User: The target is a DUF982 domain-containing protein from Aquibium oceanicum, possibly just one domain of it: MMKDRRFKSSIVIEPRLGRVREVRSLREAAEALLRDWPGDDLPKRQKAMATCLSALKGDVQPHRARRDFIEAAREARLLMGD

The starting antibody Fv is: VH: EVQLVESGGGLVKPGGSLKLSCAASGFTFSIYKMSWVRQTPEKRLEWVAMINHNGSEKYYPDSVKGRFTISRDNAKNTLYLQMSSLRSEDTAMYYCARPSADGGLAYWGQGTLVTVSA VL: DIQMTQSPASQSASLGESVTITCLASQTISNYLAWYQQKPGKSPQLLIYAANSRADGVPSRFSGSGSGTKFSFKISSLQAEDFVSYYCQQVFSYPQTFGGGTKLEIK

Backbone model:
Amino acid sequence: MMKDRRFKSSIVIEPRLGRVREVRSLREAAEALLRDWPGDDLPKRQKAMATCLSALKGDVQPHRARRDFIEAAREARLLMGD
Amino acid sequence: EVQLVESGGGLVKPGGSLKLSCAASGFTFSIYKMSWVRQTPEKRLEWVAMINHNGSEKYYPDSVKGRFTISRDNAKNTLYLQMSSLRSEDTAMYYCARPSADGGLAYWGQGTLVTVSA
Amino acid sequence: DIQMTQSPASQSASLGESVTITCLASQTISNYLAWYQQKPGKSPQLLIYAANSRADGVPSRFSGSGSGTKFSFKISSLQAEDFVSYYCQQVFSYPQTFGGGTKLEIK
């Protein structure tokens, strides 16, 4: 059973120049990784998706998905604030 | 309508100090990194400082390190540049700019002029 | 520090022609290059980011190319308003240095 959980604090990404998106939860992070990334072959994107899905299943804590999402956003040059 | 409005420029003697302000509006200031860029009388552009969204990281080129301090007040939507030990080569138009996540400077203010002259 | 060598420093051209401006980085900057236009008395405006992506509202006659150390900026079919100054900037590492600029003048 998958269950959405909120992050302790939100993450801000810029998927398009001048357009920002606040990422507040596991589900929003997974959705951003699917829809907002510049490519699907970035190693940290793949890791972040796996950790987000594991956290949605309850197998890992949300803070680990948050950490991995931030590193994926930095790799893709989308990170505005964390 | 992103707006960045610089103020605080003026005439100052070498060795003097000046504090620039940049009033930001039209966006959520507290989530963006911000930069100062200057343009010399010879029209050269020089990046001067960057501060991340919460002020925990600040960067400067060697030309101003130790003399200039970038800061921000997120409650007031204001970016600052404290300049001290001013030199004639610091004479320039000073711009406030908002970088994108990629690093390009998507929005610029109109600038405030700093003249350092005896 | 990464030095950006921009050439030419000035260029004359006629309406409707095409021009190319070059920036060379002293070391690789991947695709972390921006191009700016500056009209007299105004602040710079971002035209190209990530070496080849146009910012919103930038006409298609402006284009960028390159990666690594050599970058080109091209204006096709020059319009009267294009005869102004242009700058590149590397945004790969601090200090995020600019090229020396190119002034484009009508012949």
């Amino acid at each position: 059973m998958m269950k959405d959980r909120r992050f302790k604090s939100s993450i801000v990404i810029e998927p398009r120049l001048g357009r920002v998106r606040e990422v507040r939860s596991l589900r929003e992070a997974a959705e951003a990784l699917l829809r907002d990334w510049p490519g699907d072959d970035l190693p940290k994107r793949q890791k972040a998706m796996a950790t987000c899905l594991s956290a949605l299943k309850g197998d890992v804590q949300p803070h680990r998905a948050r950490r991995d999402f931030i590193e994926a956003a930095r790799e893709a040059r989308l990170l505005m604030g964390d | 309508e992103v707006q960045l409005v610089e103020s605080g420029g003026g005439l100052v003697k070498p060795g003097g100090s000046l504090k620039l302000s940049c009033a930001a509006s039209g966006f959520t200031f507290s989530i963006y990194k911000m930069s100062w860029v200057r343009q010399t009388p010879e029209k050269r552009l020089e990046w001067v400082a960057m501060i991340n969204h919460n002020g925990s990281e600040k960067y400067y080129p060697d030309s101003v390190k130790g003399r200039f301090t970038i800061s921000r007040d997120n409650a007031k939507n204001t970016l600052y540049l404290q300049m001290s030990s001013l030199r004639s080569e610091d004479t320039a138009m000073y711009y406030c700019a908002r970088p994108s996540a990629d690093g390009g400077l998507a929005y610029w203010g109109q600038g405030t002029l700093v003249t350092v002259s005896a | 520090d990464i030095q950006m060598t921009q050439s030419p420093a000035s260029q004359s051209a006629s309406l409707g022609e095409s021009v190319t401006i070059t920036c060379l980085a002293s070391q690789t900057i991947s695709n972390y290059l921006a191009w700016y236009q500056q009209k007299p008395g105004k602040s710079p405006q971002l035209l190209i980011y990530a070496a080849n992506s146009r910012a919103d509202g930038v006409p298609s006659r402006f284009s960028g190319s390159g990666s690594g150390t050599k970058f080109s900026f091209k204006i096709s079919s020059l319009q009267a308003e294009d005869f102004v100054s242009y700058y590149c900037q590397q945004v790969f590492s601090y200090p995020q240095t600019f090229g020396g600029g190119t002034k484009l003048e009508i012949k």

Where is the site?

Reply: Numbering each chain sequentially, it spans target strand residues V12 and E14, loop residues R16, L17 and V20, and the tail from R77 to D82. Every structure and outcome here is a computer prediction, with no lab measurement behind it.

User: Does VH H53W with VH S100R do anything to binding?

Reply: Yes, it is predicted to weaken it. H53 in CDR-H2 rests on target G81, while S100 in CDR-H3 grazes target E14, L17 and M80. Both replacements are larger, but the variant has no reliable pose to show which is responsible.

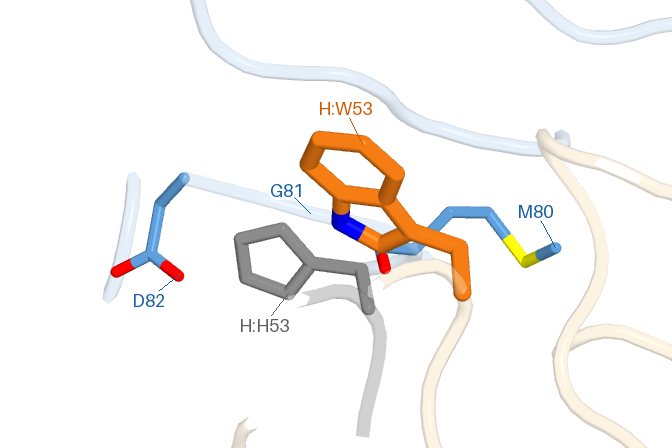
VH H53W near target M80, G81 and D82, with the old side chain gray, the new one orange and target residues blue. Throughout, dashed lines are the polar contacts of just the one model drawn; the text counts only contacts that most of the models share.

User: What do VH S100T and VL Y49E do to affinity?

Reply: They reduce predicted affinity and leave the pose uncertain. Framework Y49 lies against target L17, and a charged glutamate is probably a poor substitute for that ring.

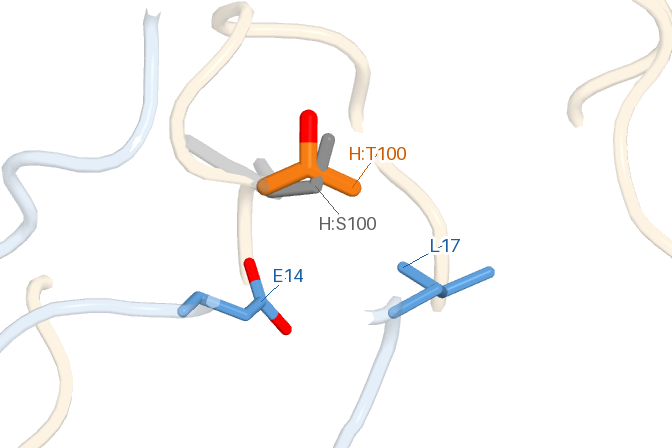
VH S100T near target E14 and L17.

User: Characterise the outcome of VH Y32F with VH S100I.

Reply: Impaired binding is predicted, without a dependable pose. Y32 in CDR-H1 touches target V20 and M80. Either losing its hydroxyl or adding a branched side chain at 100 could be the cause.

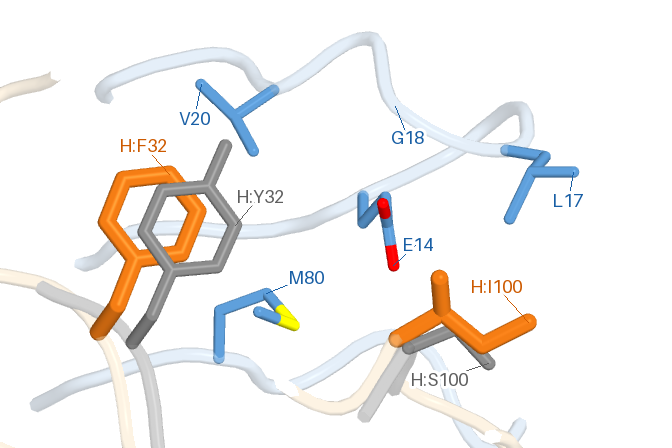
VH Y32F and S100I near target E14, L17, V20 and M80.

User: Do VH S100M and VH G104A change binding?

Reply: Not really, the prediction is neutral, so the parent sequence stays. M100 packs against target L17 more than serine does, and position 104 makes no lasting contact either way. VH D102 gains a backbone hydrogen bond to target R77. Position 100 can apparently fit a longer, flexible side chain.

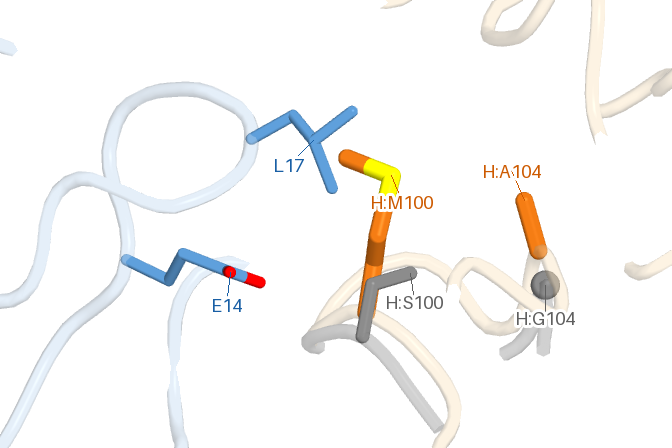
VH S100M and G104A near target E14 and L17.

User: How do VH K33L and VL D56E affect affinity?

Reply: They lower computed affinity, and no clear pose emerges. K33 only brushes target L79, and D56 in CDR-L2 has no stable partner, so the contacts don't explain the loss.

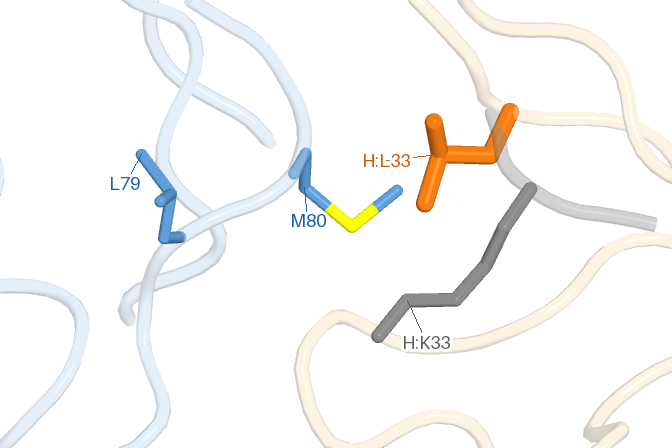
VH K33L near target L79 and M80.

User: Describe the outcome of VL Y32W with VL A55M.

Reply: Modelled binding is impaired and the pose is unresolved. Y32 in CDR-L1 lies against target R77, and A55 skims target L17. Both mutations add bulk, which may crowd these contacts.

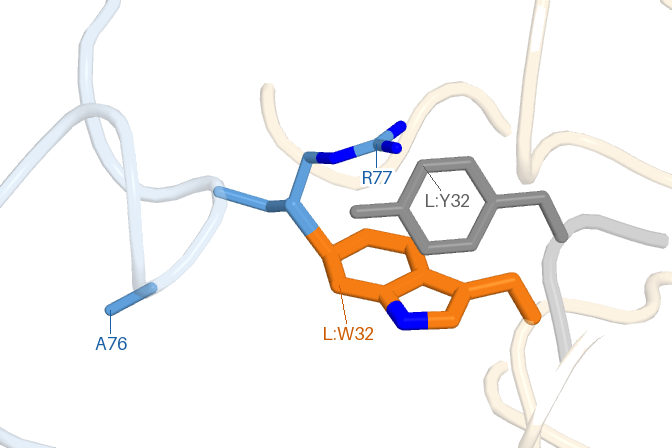
VL Y32W near target A76 and R77.

User: Do VH I31L and VH D102N make any difference?

Reply: Hardly any is predicted, and neither is kept. L31 in CDR-H1 sits more firmly on target V12 and V20, while N102, like the aspartate, only grazes target R77. VH H53 gains contact with target D82, but VL L46 loses target L17, so the changes may cancel.

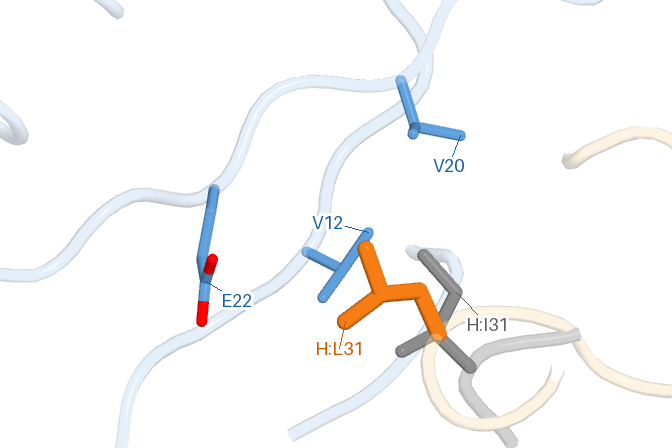
VH I31L near target V12, V20 and E22.

User: What do VH I31W and VL F92Y do to affinity?

Reply: They raise predicted affinity, and both enter the parent sequence. The broad tryptophan covers target V12, V20 and E22, where isoleucine makes only glancing contact. Position 92 in CDR-L3 has no persistent contact before or after, so W31 is the likelier contributor, though it isn't tested alone.

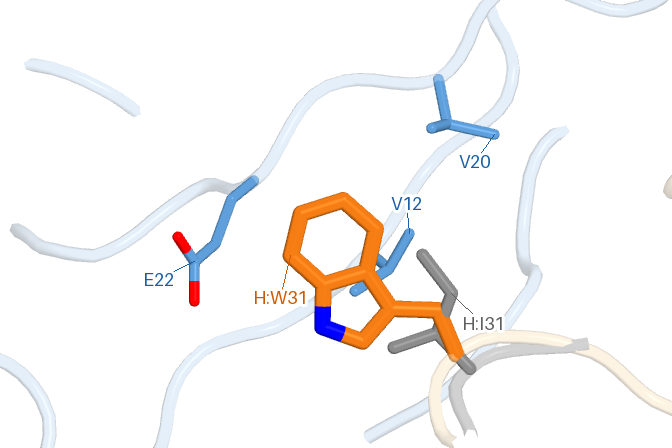
VH I31W near target V12, V20 and E22.

User: Characterise the outcome of VH A106D with VL A55V.

Reply: Improved binding is predicted, and both carry forward. V55 packs against target L17, which both alanines only skim, plausibly improving the hydrophobic fit. D106 in CDR-H3 puts a negative charge near target E14, normally unfavorable, so its contacts don't explain the gain.

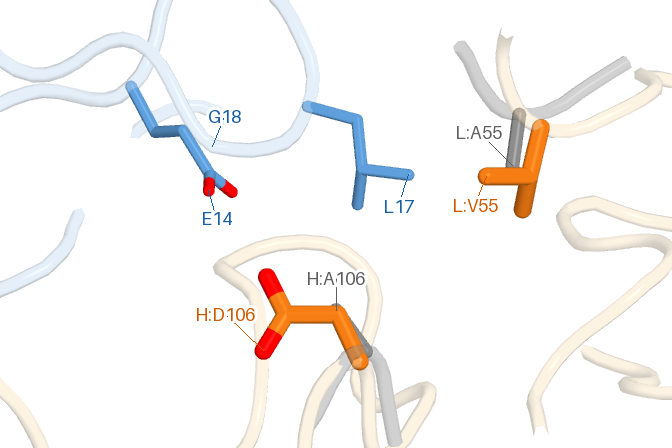
VH A106D and VL A55V near target E14 and L17.

User: Does VH K33W with VH S100Y alter binding?

Reply: Yes, it greatly weakens predicted binding, leaving no trustworthy pose. K33 lightly touches target L79 and M80, and S100 sits by target E14, L17 and M80. Two rigid aromatic side chains may not fit there.

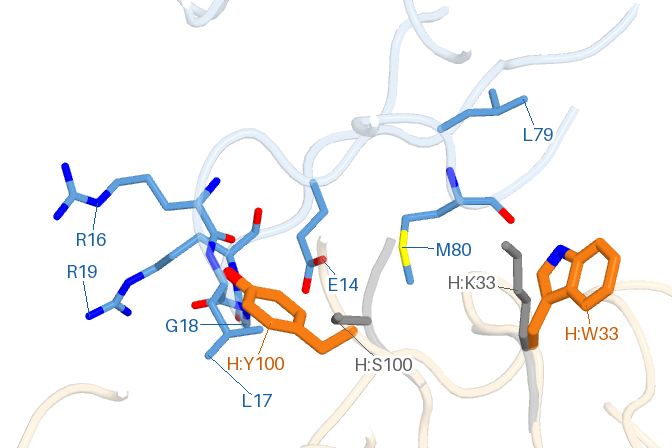
VH K33W and S100Y, overlaid on the parent sequence's pose, near target E14, L17, L79 and M80.

User: What happens to affinity with VH A101I and VL Y49H?

Reply: Computed affinity falls sharply, and the pose becomes uncertain. A101 in CDR-H3 makes a backbone hydrogen bond to target E14 and nestles against target L78 and M80, where isoleucine may be too large. Histidine also offers target L17 a smaller, more polar ring than Y49.

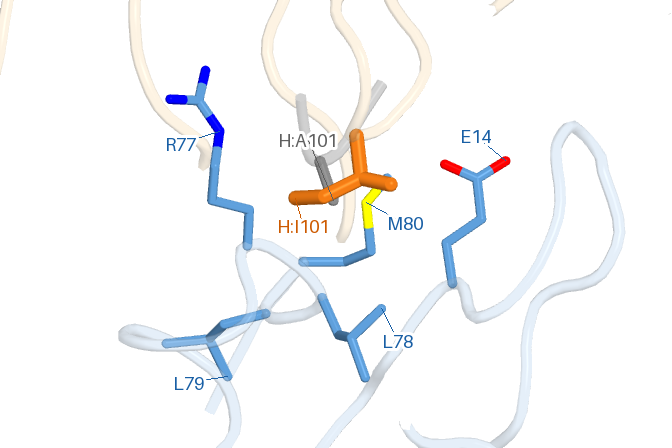
VH A101I near target E14, L78 and M80.

User: Describe the outcome of VH H53D with VL Y49R.

Reply: Severely impaired binding is predicted. D53 keeps histidine's contact with target G81 but loses target D82, perhaps through charge repulsion. R49 still touches target L17, yet VH D102 loses the salt bridge it has with target R77 in the parent sequence.

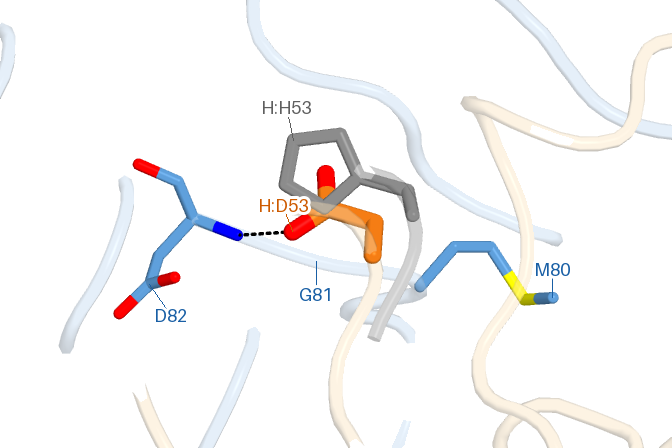
VH H53D near target M80, G81 and D82.

User: Do VL Y32D and VL Y49D affect binding?

Reply: Yes, they weaken modelled binding drastically, with no credible pose. Y32 both packs against and hydrogen-bonds to target R77, while Y49 covers target L17. Aspartate could in principle pair with arginine, but losing both rings probably costs more.

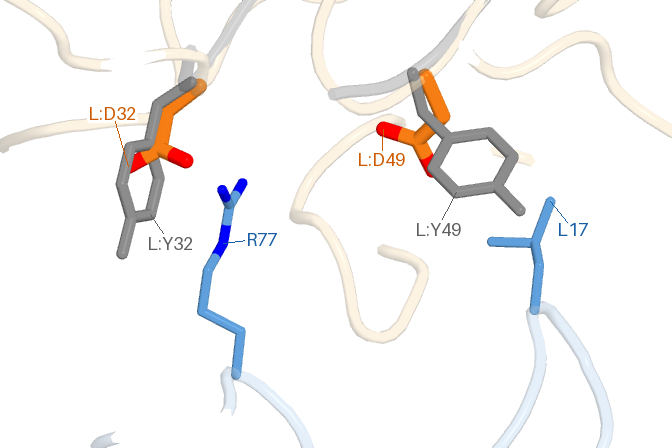
VL Y32D and Y49D, overlaid on the parent sequence's pose, near target L17 and R77.

User: What do VH H53R and VL N31K do to affinity?

Reply: They raise expected affinity, and both join the parent sequence. R53 gives up contact with target D82 but adds a backbone-to-backbone hydrogen bond with target G81, which VH K33 now touches too. K31 in CDR-L1 loses asparagine's hydrogen bond to target R77, while VH D102 and VL V91 gain backbone hydrogen bonds to that arginine. A better grip on the tail seems to outweigh the contacts that VH W31, Y32 and A101 lose with target E22, V20 and E14, respectively.

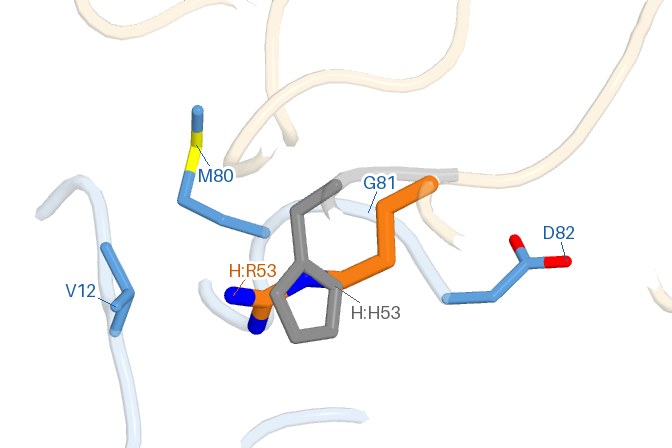
VH H53R near target M80, G81 and D82.

User: Characterise the outcome of VH R53H with VL Y32N.

Reply: Heavily impaired binding is predicted, and the pose shifts. H53 loses the hold on target G81 and merely brushes target D82, while N32 lacks tyrosine's contact with target R77. VH K33 also leaves G81, and VL Y92 loses a backbone hydrogen bond to R77. The tail appears to loosen at both points.

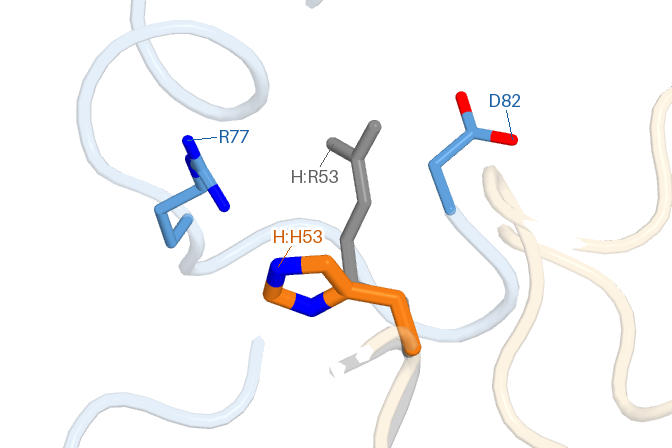
VH R53H, with the old binder overlaid on the new pose, near target R77 and D82.

User: Does VH D106G with VL V55I do anything to binding?

Reply: Yes, it weakens predicted binding considerably. G106 removes the like charge near target E14 and makes no lasting contact, while I55 still meets target L17. VH W31 and Y32 even regain target E22 and V20, so the contacts don't account for the drop. Glycine might make CDR-H3 too flexible, or isoleucine might fit less well.

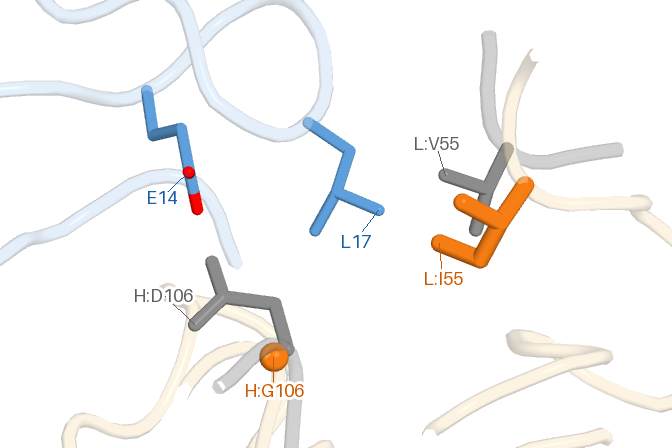
VL V55I and VH D106G near target E14 and L17.

User: How do VH W31I and VH P99G affect affinity?

Reply: They raise predicted affinity, and both are kept. I31 retains tryptophan's contacts with target V12 and V20, adds target M80, and forms a backbone-to-backbone hydrogen bond with target G81. Position 99 has no stable contact as either residue, but glycine may let CDR-H3 settle differently. Isoleucine fits more loosely in the starting design, so its value probably depends on the surrounding mutations.

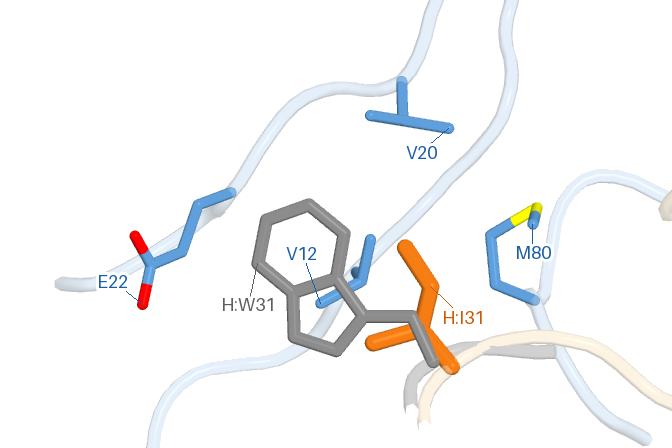
VH W31I near target V12, V20, E22 and M80.

User: Which design is best overall, and what does this target want?

Reply: That last variant is best, with a confidently modelled interface and far better predicted binding than the start. It carries VH H53R, P99G and A106D, plus VL N31K, A55V and F92Y: VH: EVQLVESGGGLVKPGGSLKLSCAASGFTFSIYKMSWVRQTPEKRLEWVAMINRNGSEKYYPDSVKGRFTISRDNAKNTLYLQMSSLRSEDTAMYYCARGSADGGLDYWGQGTLVTVSA VL: DIQMTQSPASQSASLGESVTITCLASQTISKYLAWYQQKPGKSPQLLIYAANSRVDGVPSRFSGSGSGTKFSFKISSLQAEDFVSYYCQQVYSYPQTFGGGTKLEIK

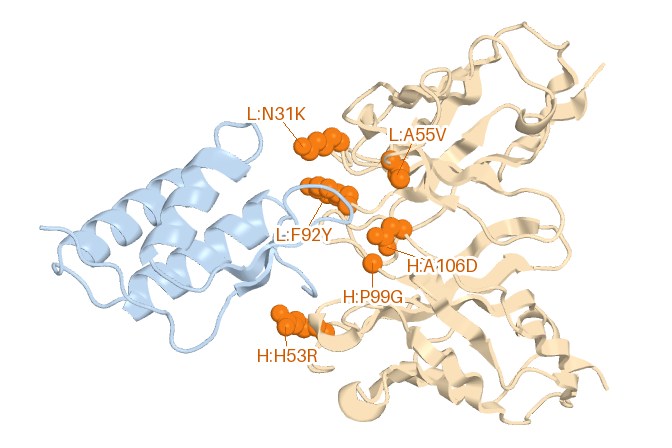
The final complex, with the target pale blue, the binder pale orange and side chains differing from the start as orange spheres.

The predictions favor a nonpolar cradle for target L17, built from VL L46, Y49 and V55, with VL D56 forming a salt bridge to neighboring target R16. They favor an aromatic VL Y32 against target R77, supported by backbone hydrogen bonds involving VH D102, VL V91 and VL Y92. Hydrophobic VH I31 covers target V12, V20 and M80, helped by VH Y32 at M80, while VH I31, K33 and R53 hold target G81. A small VH A101 suits the spot by target E14 and L78, and VH D106 is accommodated against L17 despite its charge.

Since mutations always come in pairs, individual effects remain inferences. Still, the predictions argue against replacing VL Y32, VL Y49 or VH K33, putting an acid at VH 53, or enlarging VH A101. They also give no reason to change VH S100, where methionine is at best tolerated.